The starting design is a 113-residue nanobody that lies across the β-strands of an organic solvent tolerance-like N-terminal domain-containing protein from the PVC group, with CDR2 making most of the contact. All structures and outcomes here come from computation, not from an assay.

Target sequence: MKKLLFILMVAGVCLGQTQDLLVGMEVSGFRVPDYDDQGQLRAQLYGERAKVLENGEVQITNLKIEMYKDGEVAMTVFSPHCFFNKDSRQAHSEGRVLIESGLMTIVGRGFTWSAEAGRFEILHDSKVLVKEAAKTNMKELEL

Starting nanobody: EVQLVESGGGVVQPGGSLRLSCVASRINYRLDVMAWYRQTPGNQRDWLATIYDDEFIFYADSVKGRFTVSRDNAKNTVYLQMNSLRPEDTALYYCRDLLYNYWGQGTLVTVSS

The predicted pose of the binder on its target:
């Protein structure tokens, strides 16, 4: 359940001041892979910038998450920014979000994500396109 | 009934630039969440860039820094500015409206000496 977590690159640690040394730390152009218990690539998290804030949250600019199934990207999540809380293992945003997959496209404004619950929620103004492949598959199942 | 139309493709030397445009065939159809793709023969279409608004813009690593997507909502047009073009950028370029899954017919870009 910890495998989707973003891990910041740590520049260095001084005795007795590790938290203070991380505040304001900034990483550019990063990619963090996530693997399941069998070592298969499950997701990759990308961002243009990550900055550790005074409250301990990580601000991520231009977040992209690729989620894999059977070695191929099955779903991609885009958001121009989000805040990740390392302690609660949750992310949140007030910005736009786009979820693109082969079966549907979802857009909205604002989201929350919980690693523990495995849940992604879009807060406002959601629109969903169900693609023709998904509609055809559902019709065939129903006869 | 809605068709997307790409234009601006052509032949250019390596290191050159081209600007592609994408418009809708209907006057009252507003372009929404737009993306650019390209395709070489025998391969799947590759995603290049996505634009929703001026704060929601994403690029594939292969084109970041060289390609810029933009939009002009008054003209209902999305653009792809391609700079520092390389021979491997030779492809058929498509725009796509992601919320309605409409595609254009493509515009050919050839980068050759």
């Amino acid at each position: 359940m910890k495998k989707l977590l973003f891990i910041l690159m740590v520049a260095g640690v001084c005795l007795g001041q590790t938290q203070d040394l991380l505040v304001g730390m900034e990483v550019s152009g990063f990619r963090v892979p996530d693997y399941d218990d069998q070592g298969q690539l499950r997701a990759q998290l990308y961002g243009e910038r990550a900055k550790v804030l005074e409250n301990g949250e990580v601000q991520i600019t231009n977040l992209k998450i690729e989620m894999y199934k059977d070695g191929e990207v099955a779903m991609t999540v885009f958001s121009p920014h989000c805040f990740f809380n390392k302690d609660s293992r949750q992310a949140h945003s007030e910005g736009r979000v786009l979820i693109e997959s082969g079966l549907m496209t979802i857009v909205g404004r604002g989201f929350t994500w919980s690693a523990e619950a495995g849940r992604f929620e879009i807060l406002h103004d959601s629109k969903v396109l169900v693609k023709e492949a998904a509609k055809t598959n559902m019709k065939e199942l129903e006869l | 009934e809605v068709q997307l139309v790409e234009s601006g493709g052509g032949v250019v030397q390596p290191g050159g630039s081209l600007r592609l445009s994408c418009v809708a065939s209907r006057i009252n159809y507003r372009l929404d969440v737009m993306a650019w793709y390209r395709q070489t023969p025998g391969n799947q279409r590759d995603w290049l860039a996505t634009i929703y608004d001026d704060e929601f813009i994403f690029y594939a690593d292969s084109v970041k820094g060289r390609f810029t997507v933009s939009r002009d909502n008054a003209k209902n047009t999305v653009y792809l500015q391609m700079n520092s073009l390389r021979p491997e950028d030779t492809a058929l370029y498509y725009c796509r409206d992601l919320l309605y899954n409409y595609w254009g017919q493509g515009t050919l870009v050839t980068v050759s000496s």

Numbering runs sequentially along each chain, without an antibody scheme. In the binder's CDR2, F56 rests on target F78, P80, R96, V97 and L98, while F58 covers target N62, L63, F78 and S79. Binder Y52 lies against target R96 and V107, and D53 forms a salt bridge with that arginine. Framework W47 also meets target F78. In CDR3, L99 touches target V107 and K127, and the binder's own R96 sits near the like charge of target K131. This design is the parent sequence until a mutant outperforms it.

## Mutant 1: L99D

L99D is predicted to diminish binding sharply. The leucine offers a nonpolar surface to target V107 and K127, and with aspartate the binder has no reliable placement. A carboxylate could pair with the lysine, but in this pose the lost packing apparently matters more.

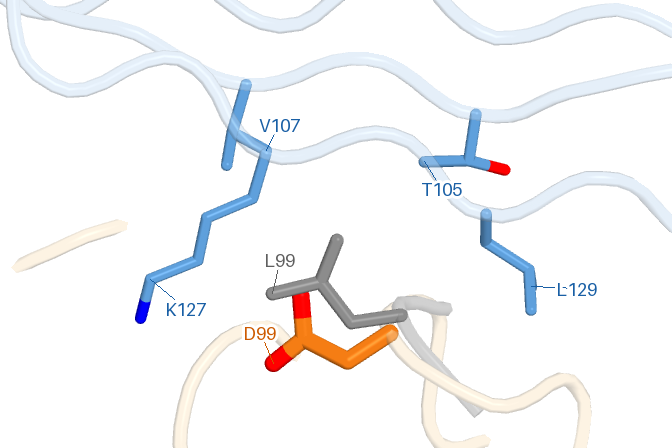
L99D laid onto the parent's pose, with the old side chain gray, the new one orange and target T105, V107, K127 and L129 blue. These views use one predicted model apiece and draw its polar contacts as dashes; the discussion ignores those that don't recur across predictions.

## Mutant 2: Y52I/E55D/N101D

Y52I/E55D/N101D is a much poorer predicted binder, with no convincing complex. E55 and N101 only graze target P80 and L129, respectively, so the natural suspect is removal of the Y52 ring from target R96 and V107. The three effects cannot be separated, though.

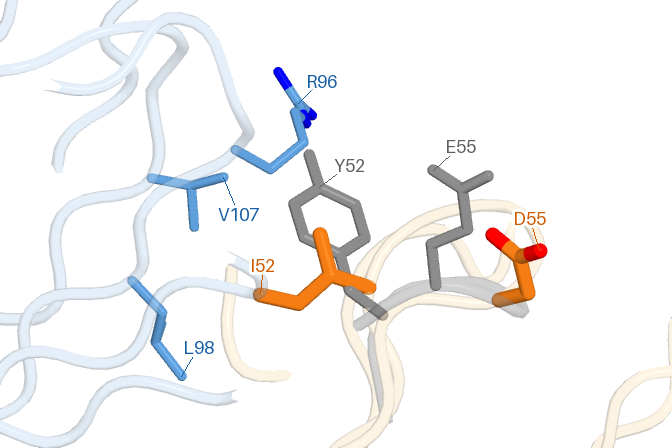
Y52I and E55D with target R96, L98 and V107.

## Mutant 3: Y52D

Y52D is expected to reduce affinity. The aspartate trades the ring's packing for a salt bridge with target R96, and the binder shifts. Its Y37 gains hydrogen bonds to target E100 and T105, and W47 reaches target L98, but F56 comes away from target F78, R96 and V97. The gains seem too small to repay the lost aromatic packing.

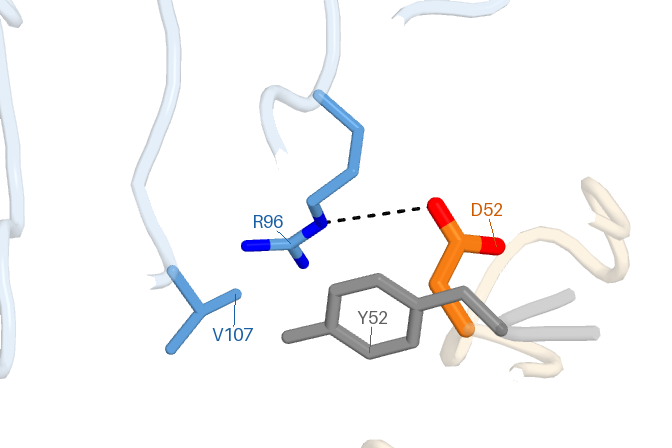
Y52D beside target R96 and V107.

## Mutant 4: E55D/L98A/Y100F

E55D/L98A/Y100F is far inferior by the score. All three original residues touch lightly: E55 at target P80, Y100 at target L129, and binder L98 at target L98, E100, T105 and L129. Such slight contacts do not explain why the mutant has no dependable pose.

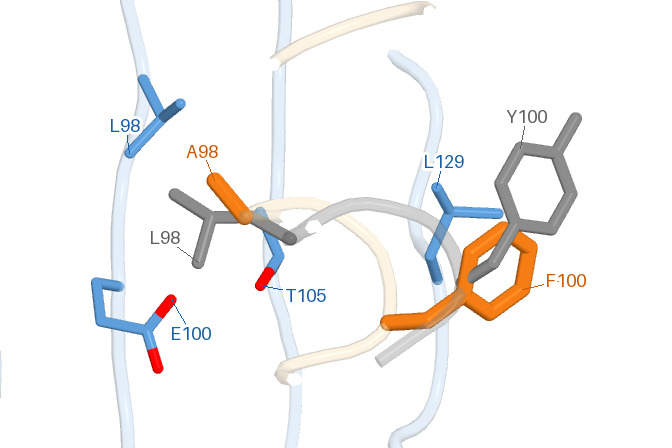
Binder edits L98A and Y100F with target L98, E100, T105 and L129.

## Mutant 5: E55M/F58E/L98Q

E55M/F58E/L98Q is predicted to be severely damaging, and no clear binding mode remains. F58E puts a charge where a ring covered target L63, F78 and their neighbours, which plausibly carries a desolvation cost. The edits at the lightly engaged binder positions 55 and 98 may contribute too.

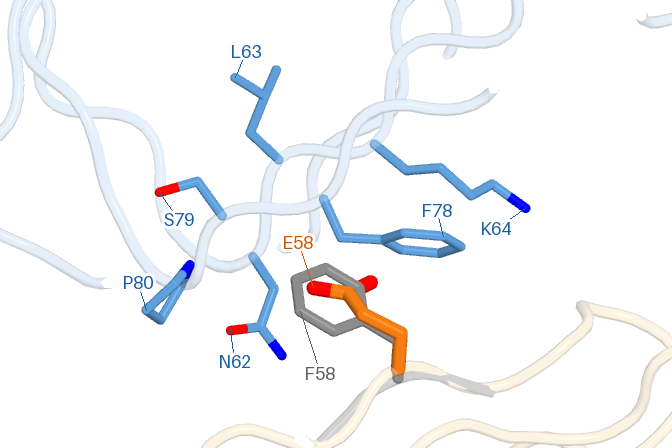
F58E overlaid on the parent's pose, among target N62, L63, K64, F78, S79 and P80.

## Mutant 6: L99Q

L99Q is expected to reduce affinity greatly. Glutamine replaces the leucine against target V107 and K127, and the binder's position becomes uncertain. Since a neutral polar residue fails as aspartate did, this parent seems to depend on hydrophobic contact here.

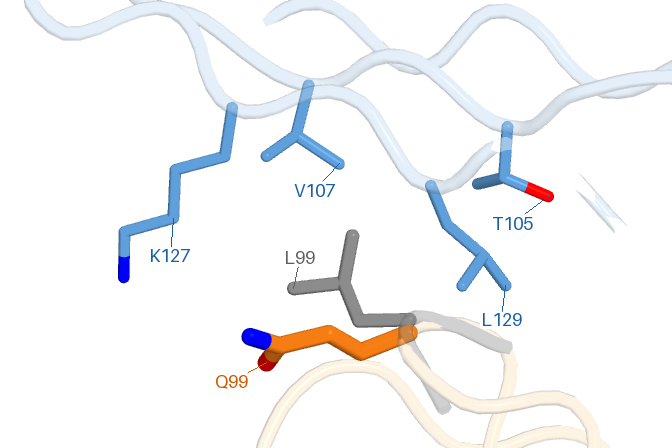
L99Q placed on the parent's pose near target T105, V107, K127 and L129.

## Mutant 7: V33I/Y52I

V33I/Y52I gives a far poorer predicted binder that finds no settled pose. V33 only brushes target L98 and V107, whereas Y52 lies against target R96 and V107. A branched isoleucine may be a poor substitute for a flat ring beside arginine, although Y52I again comes with another edit.

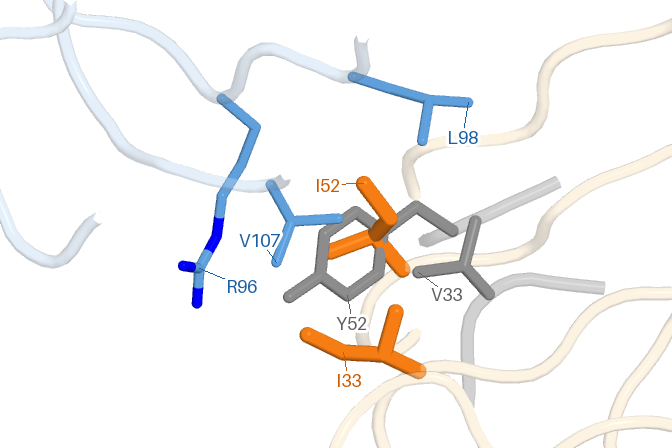
V33I and Y52I with target R96, L98 and V107.

## Mutant 8: D53N/F56S/F58Y

D53N/F56S/F58Y is predicted to diminish binding drastically. Together the edits neutralize the salt-bridge partner of target R96, remove the ring spanning target F78 to L98, and add a hydroxyl to the ring beside it. Any of these could account for the lack of a credible complex.

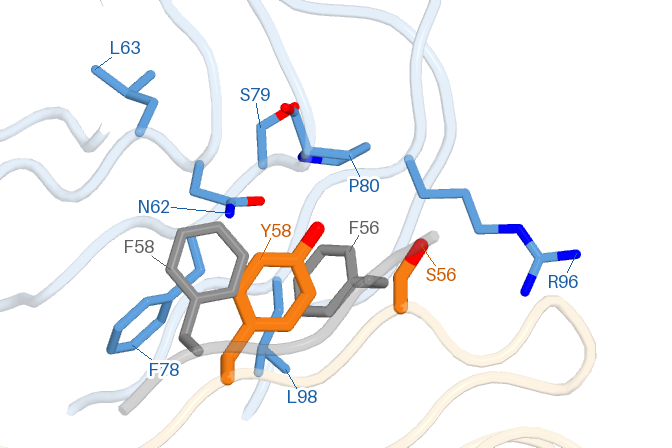
F56S and F58Y facing target N62, L63, F78, S79, P80, R96 and L98.

## Mutant 9: D54E/I57K

By the score, D54E/I57K is greatly inferior, and the binder cannot be placed reliably. D54 has no stable contact and I57 only skims target N62, so the interface offers no explanation.

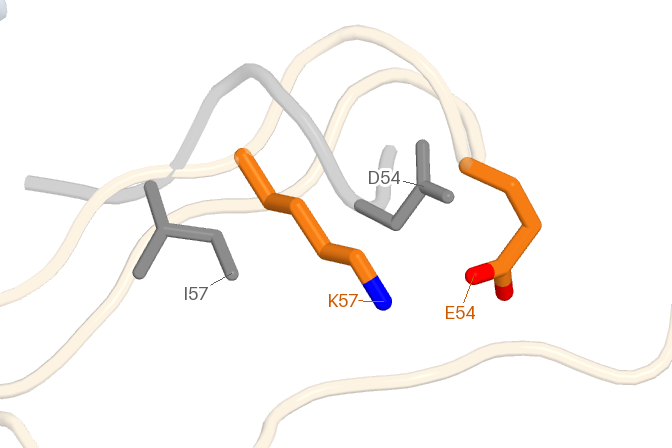
D54E and I57K, with no target residue near enough to draw.

## Mutant 10: D53Q/E55L

D53Q/E55L is predicted to be highly damaging and leaves the pose unresolved. Glutamine cannot keep the salt bridge from D53 to target R96, and E55L removes another acid, near target P80. CDR2 may need its negative charge, though neither edit is tested alone.

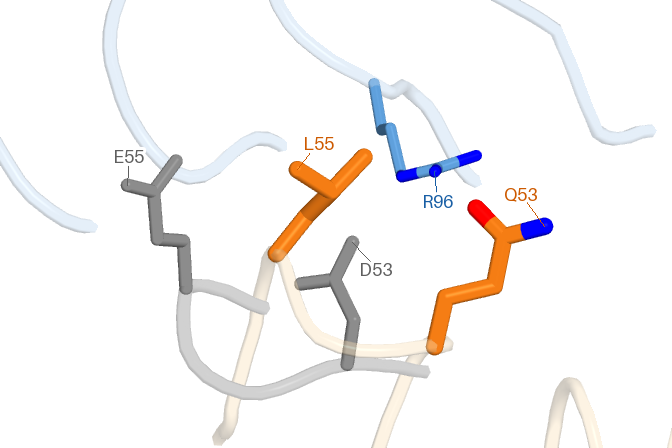
D53Q and E55L superimposed on the parent's pose, with target R96.

## Mutant 11: Y52D/N101D

Y52D/N101D is a better predicted binder and becomes the parent sequence. D52 forms a salt bridge with target R96, and D101 settles against target L129, which the asparagine only grazed. The binder shifts: R45 gains a backbone hydrogen bond with target K131, and W47 meets target L98 and hydrogen-bonds to target E100. F56 again leaves target F78, R96 and V97.

Only N101D separates this from mutant 3, so it is what tips the balance when D52 is present, perhaps by supporting the shifted pose. It did not rescue mutant 2, and its effect alone is unknown.

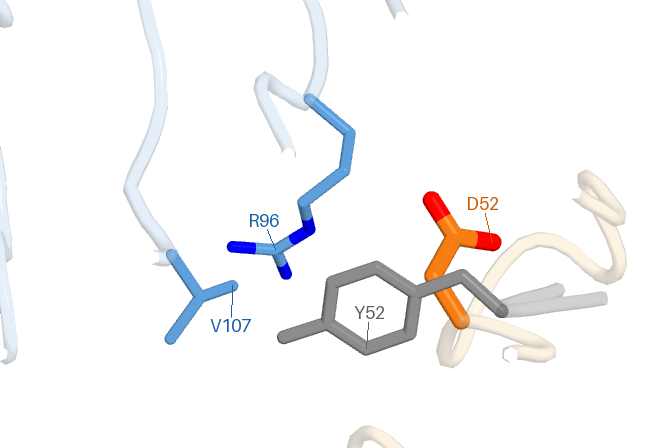
Y52D with target R96 and V107.

## Mutant 12: F56L

F56L is expected to reduce affinity steeply. In the new parent, F56 rests only on target P80, yet leucine leaves no trustworthy pose. The ring may help hold this particular arrangement, but its limited contact hardly explains so large a loss.

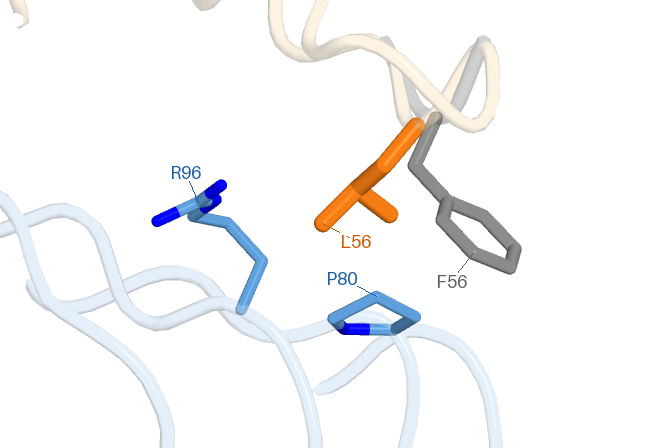
F56L laid onto the parent's pose beside target P80 and R96.

## Mutant 13: Y59L/D101M

Y59L/D101M is far inferior by the score, with no well-defined complex. Y59 makes only glancing contact with target F78, while D101 sits on target L129. The result fits a role for that aspartate, although Y59L may share the blame.

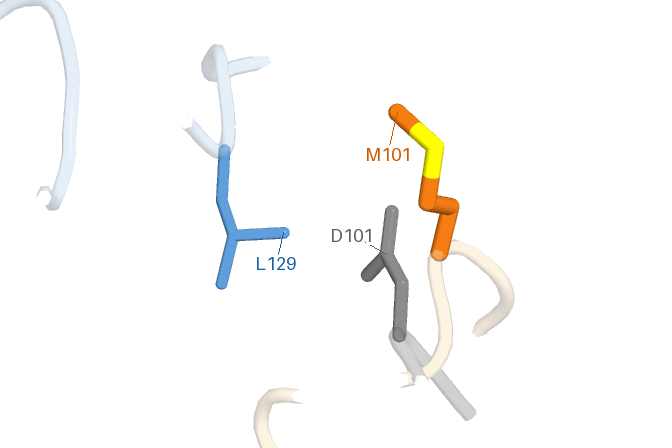
D101M overlaid on the parent's pose next to target L129.

## Mutant 14: V33D/F56W/Y59E

V33D/F56W/Y59E is a much poorer predicted binder whose placement is uncertain. Acids replace residues at the fringes of target R96 and F78, and a larger ring replaces the one on target P80. Crowding or partly buried charge could be responsible.

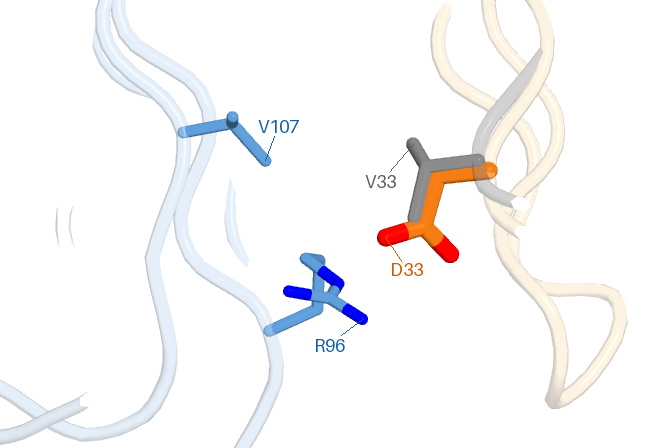
V33D placed on the parent's pose near target R96 and V107.

## Mutant 15: D54E

D54E is predicted to be tolerated, with essentially no change, so the parent sequence keeps D54. In the shifted pose this aspartate forms a salt bridge with target R109, and glutamate preserves it. Either length of acid appears to serve.

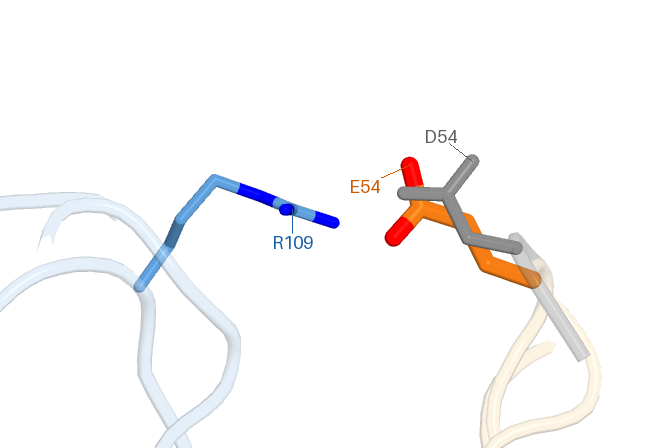
D54E beside target R109.

## Mutant 16: L99D

L99D is predicted to boost binding and joins Y52D/N101D in the parent sequence. The aspartate gives up the leucine's packing against target V107 but keeps its backbone hydrogen bond to target K127.

The same edit was severely damaging in mutant 1, whose parent lacked that bond. Plausibly the backbone now holds the loop in place, making the leucine dispensable and an acid near the lysine favorable.

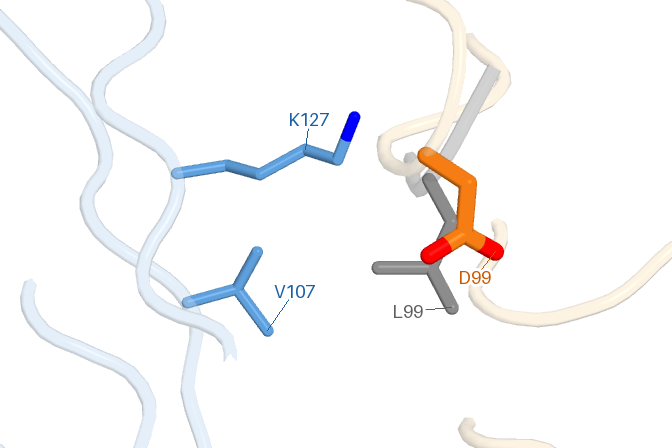
L99D with target V107 and K127.

## Mutant 17: D32E/F56L/A58 from F58

D32E/F56L/F58A is expected to enhance affinity and is carried forward. F58 had covered target F78, S79, P80, R96 and L98, and alanine retains only F78. Meanwhile L56 reaches target F78, P80, R96 and L98, where F56 touched only P80. As the pose shifts, binder Q44 meets target A133 and E55 meets target P80, while W47 leaves target L98 and D53 loses a salt bridge to target R109.

F56L alone fared badly in mutant 12, so shrinking residue 58 may make room for the leucine. That remains an inference, because the parent now has D99 and D32E comes along too, though residue 32 has no stable contact before or after.

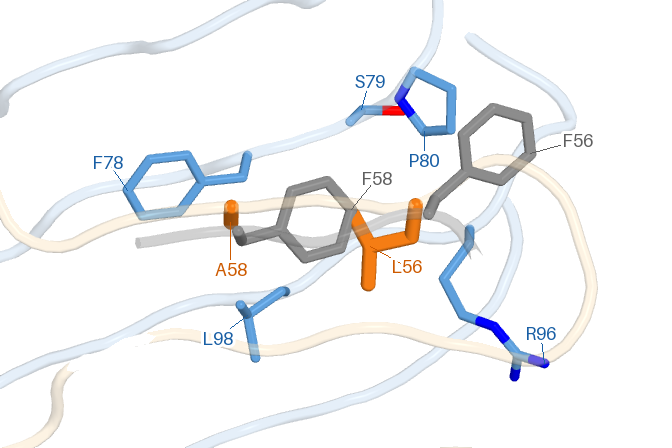
F56L and F58A against target F78, S79, P80, R96 and L98.

## What the predictions favor

The best design overall is mutant 17, which carries D32E/Y52D/F56L/F58A/L99D/N101D. It is a far better predicted binder than the start, and its interface is modelled with confidence.

Final nanobody: EVQLVESGGGVVQPGGSLRLSCVASRINYRLEVMAWYRQTPGNQRDWLATIDDDELIAYADSVKGRFTVSRDNAKNTVYLQMNSLRPEDTALYYCRDLDYDYWGQGTLVTVSS

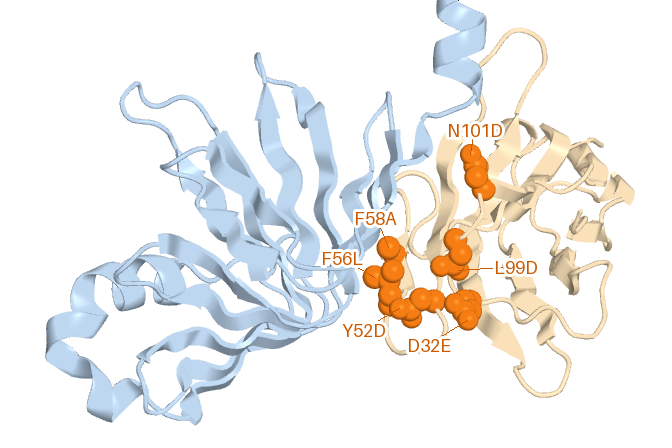
The whole final complex, with the target pale blue, the binder pale orange and the side chains that differ from the start as orange spheres.

The predictions favor nonpolar cover for target F78, P80 and L98, supplied by binder L56 and a small A58 together with W47 and T50. W47 also hydrogen-bonds to target E100. A second patch centers on target L129, which is met by binder R96, L98 and D101, with that leucine also covering target V107.

Around these patches, the predictions favor complementary charges. Binder D52 and D53 pair with target R96, D99 with target K127, D61 with target K64 (despite target E66 nearby), and R45 with target E132.

The changes to avoid, judging mostly from combined edits, are isoleucine at binder position 52, serine at 56, glutamate at 58, a small or polar residue at 98, and loss of the acids at 53 or 101. Several preferences depend on context: D52 is favored together with D101, leucine at 56 in the company of alanine at 58, and aspartate at 99 only in the shifted pose, where the backbone already holds target K127.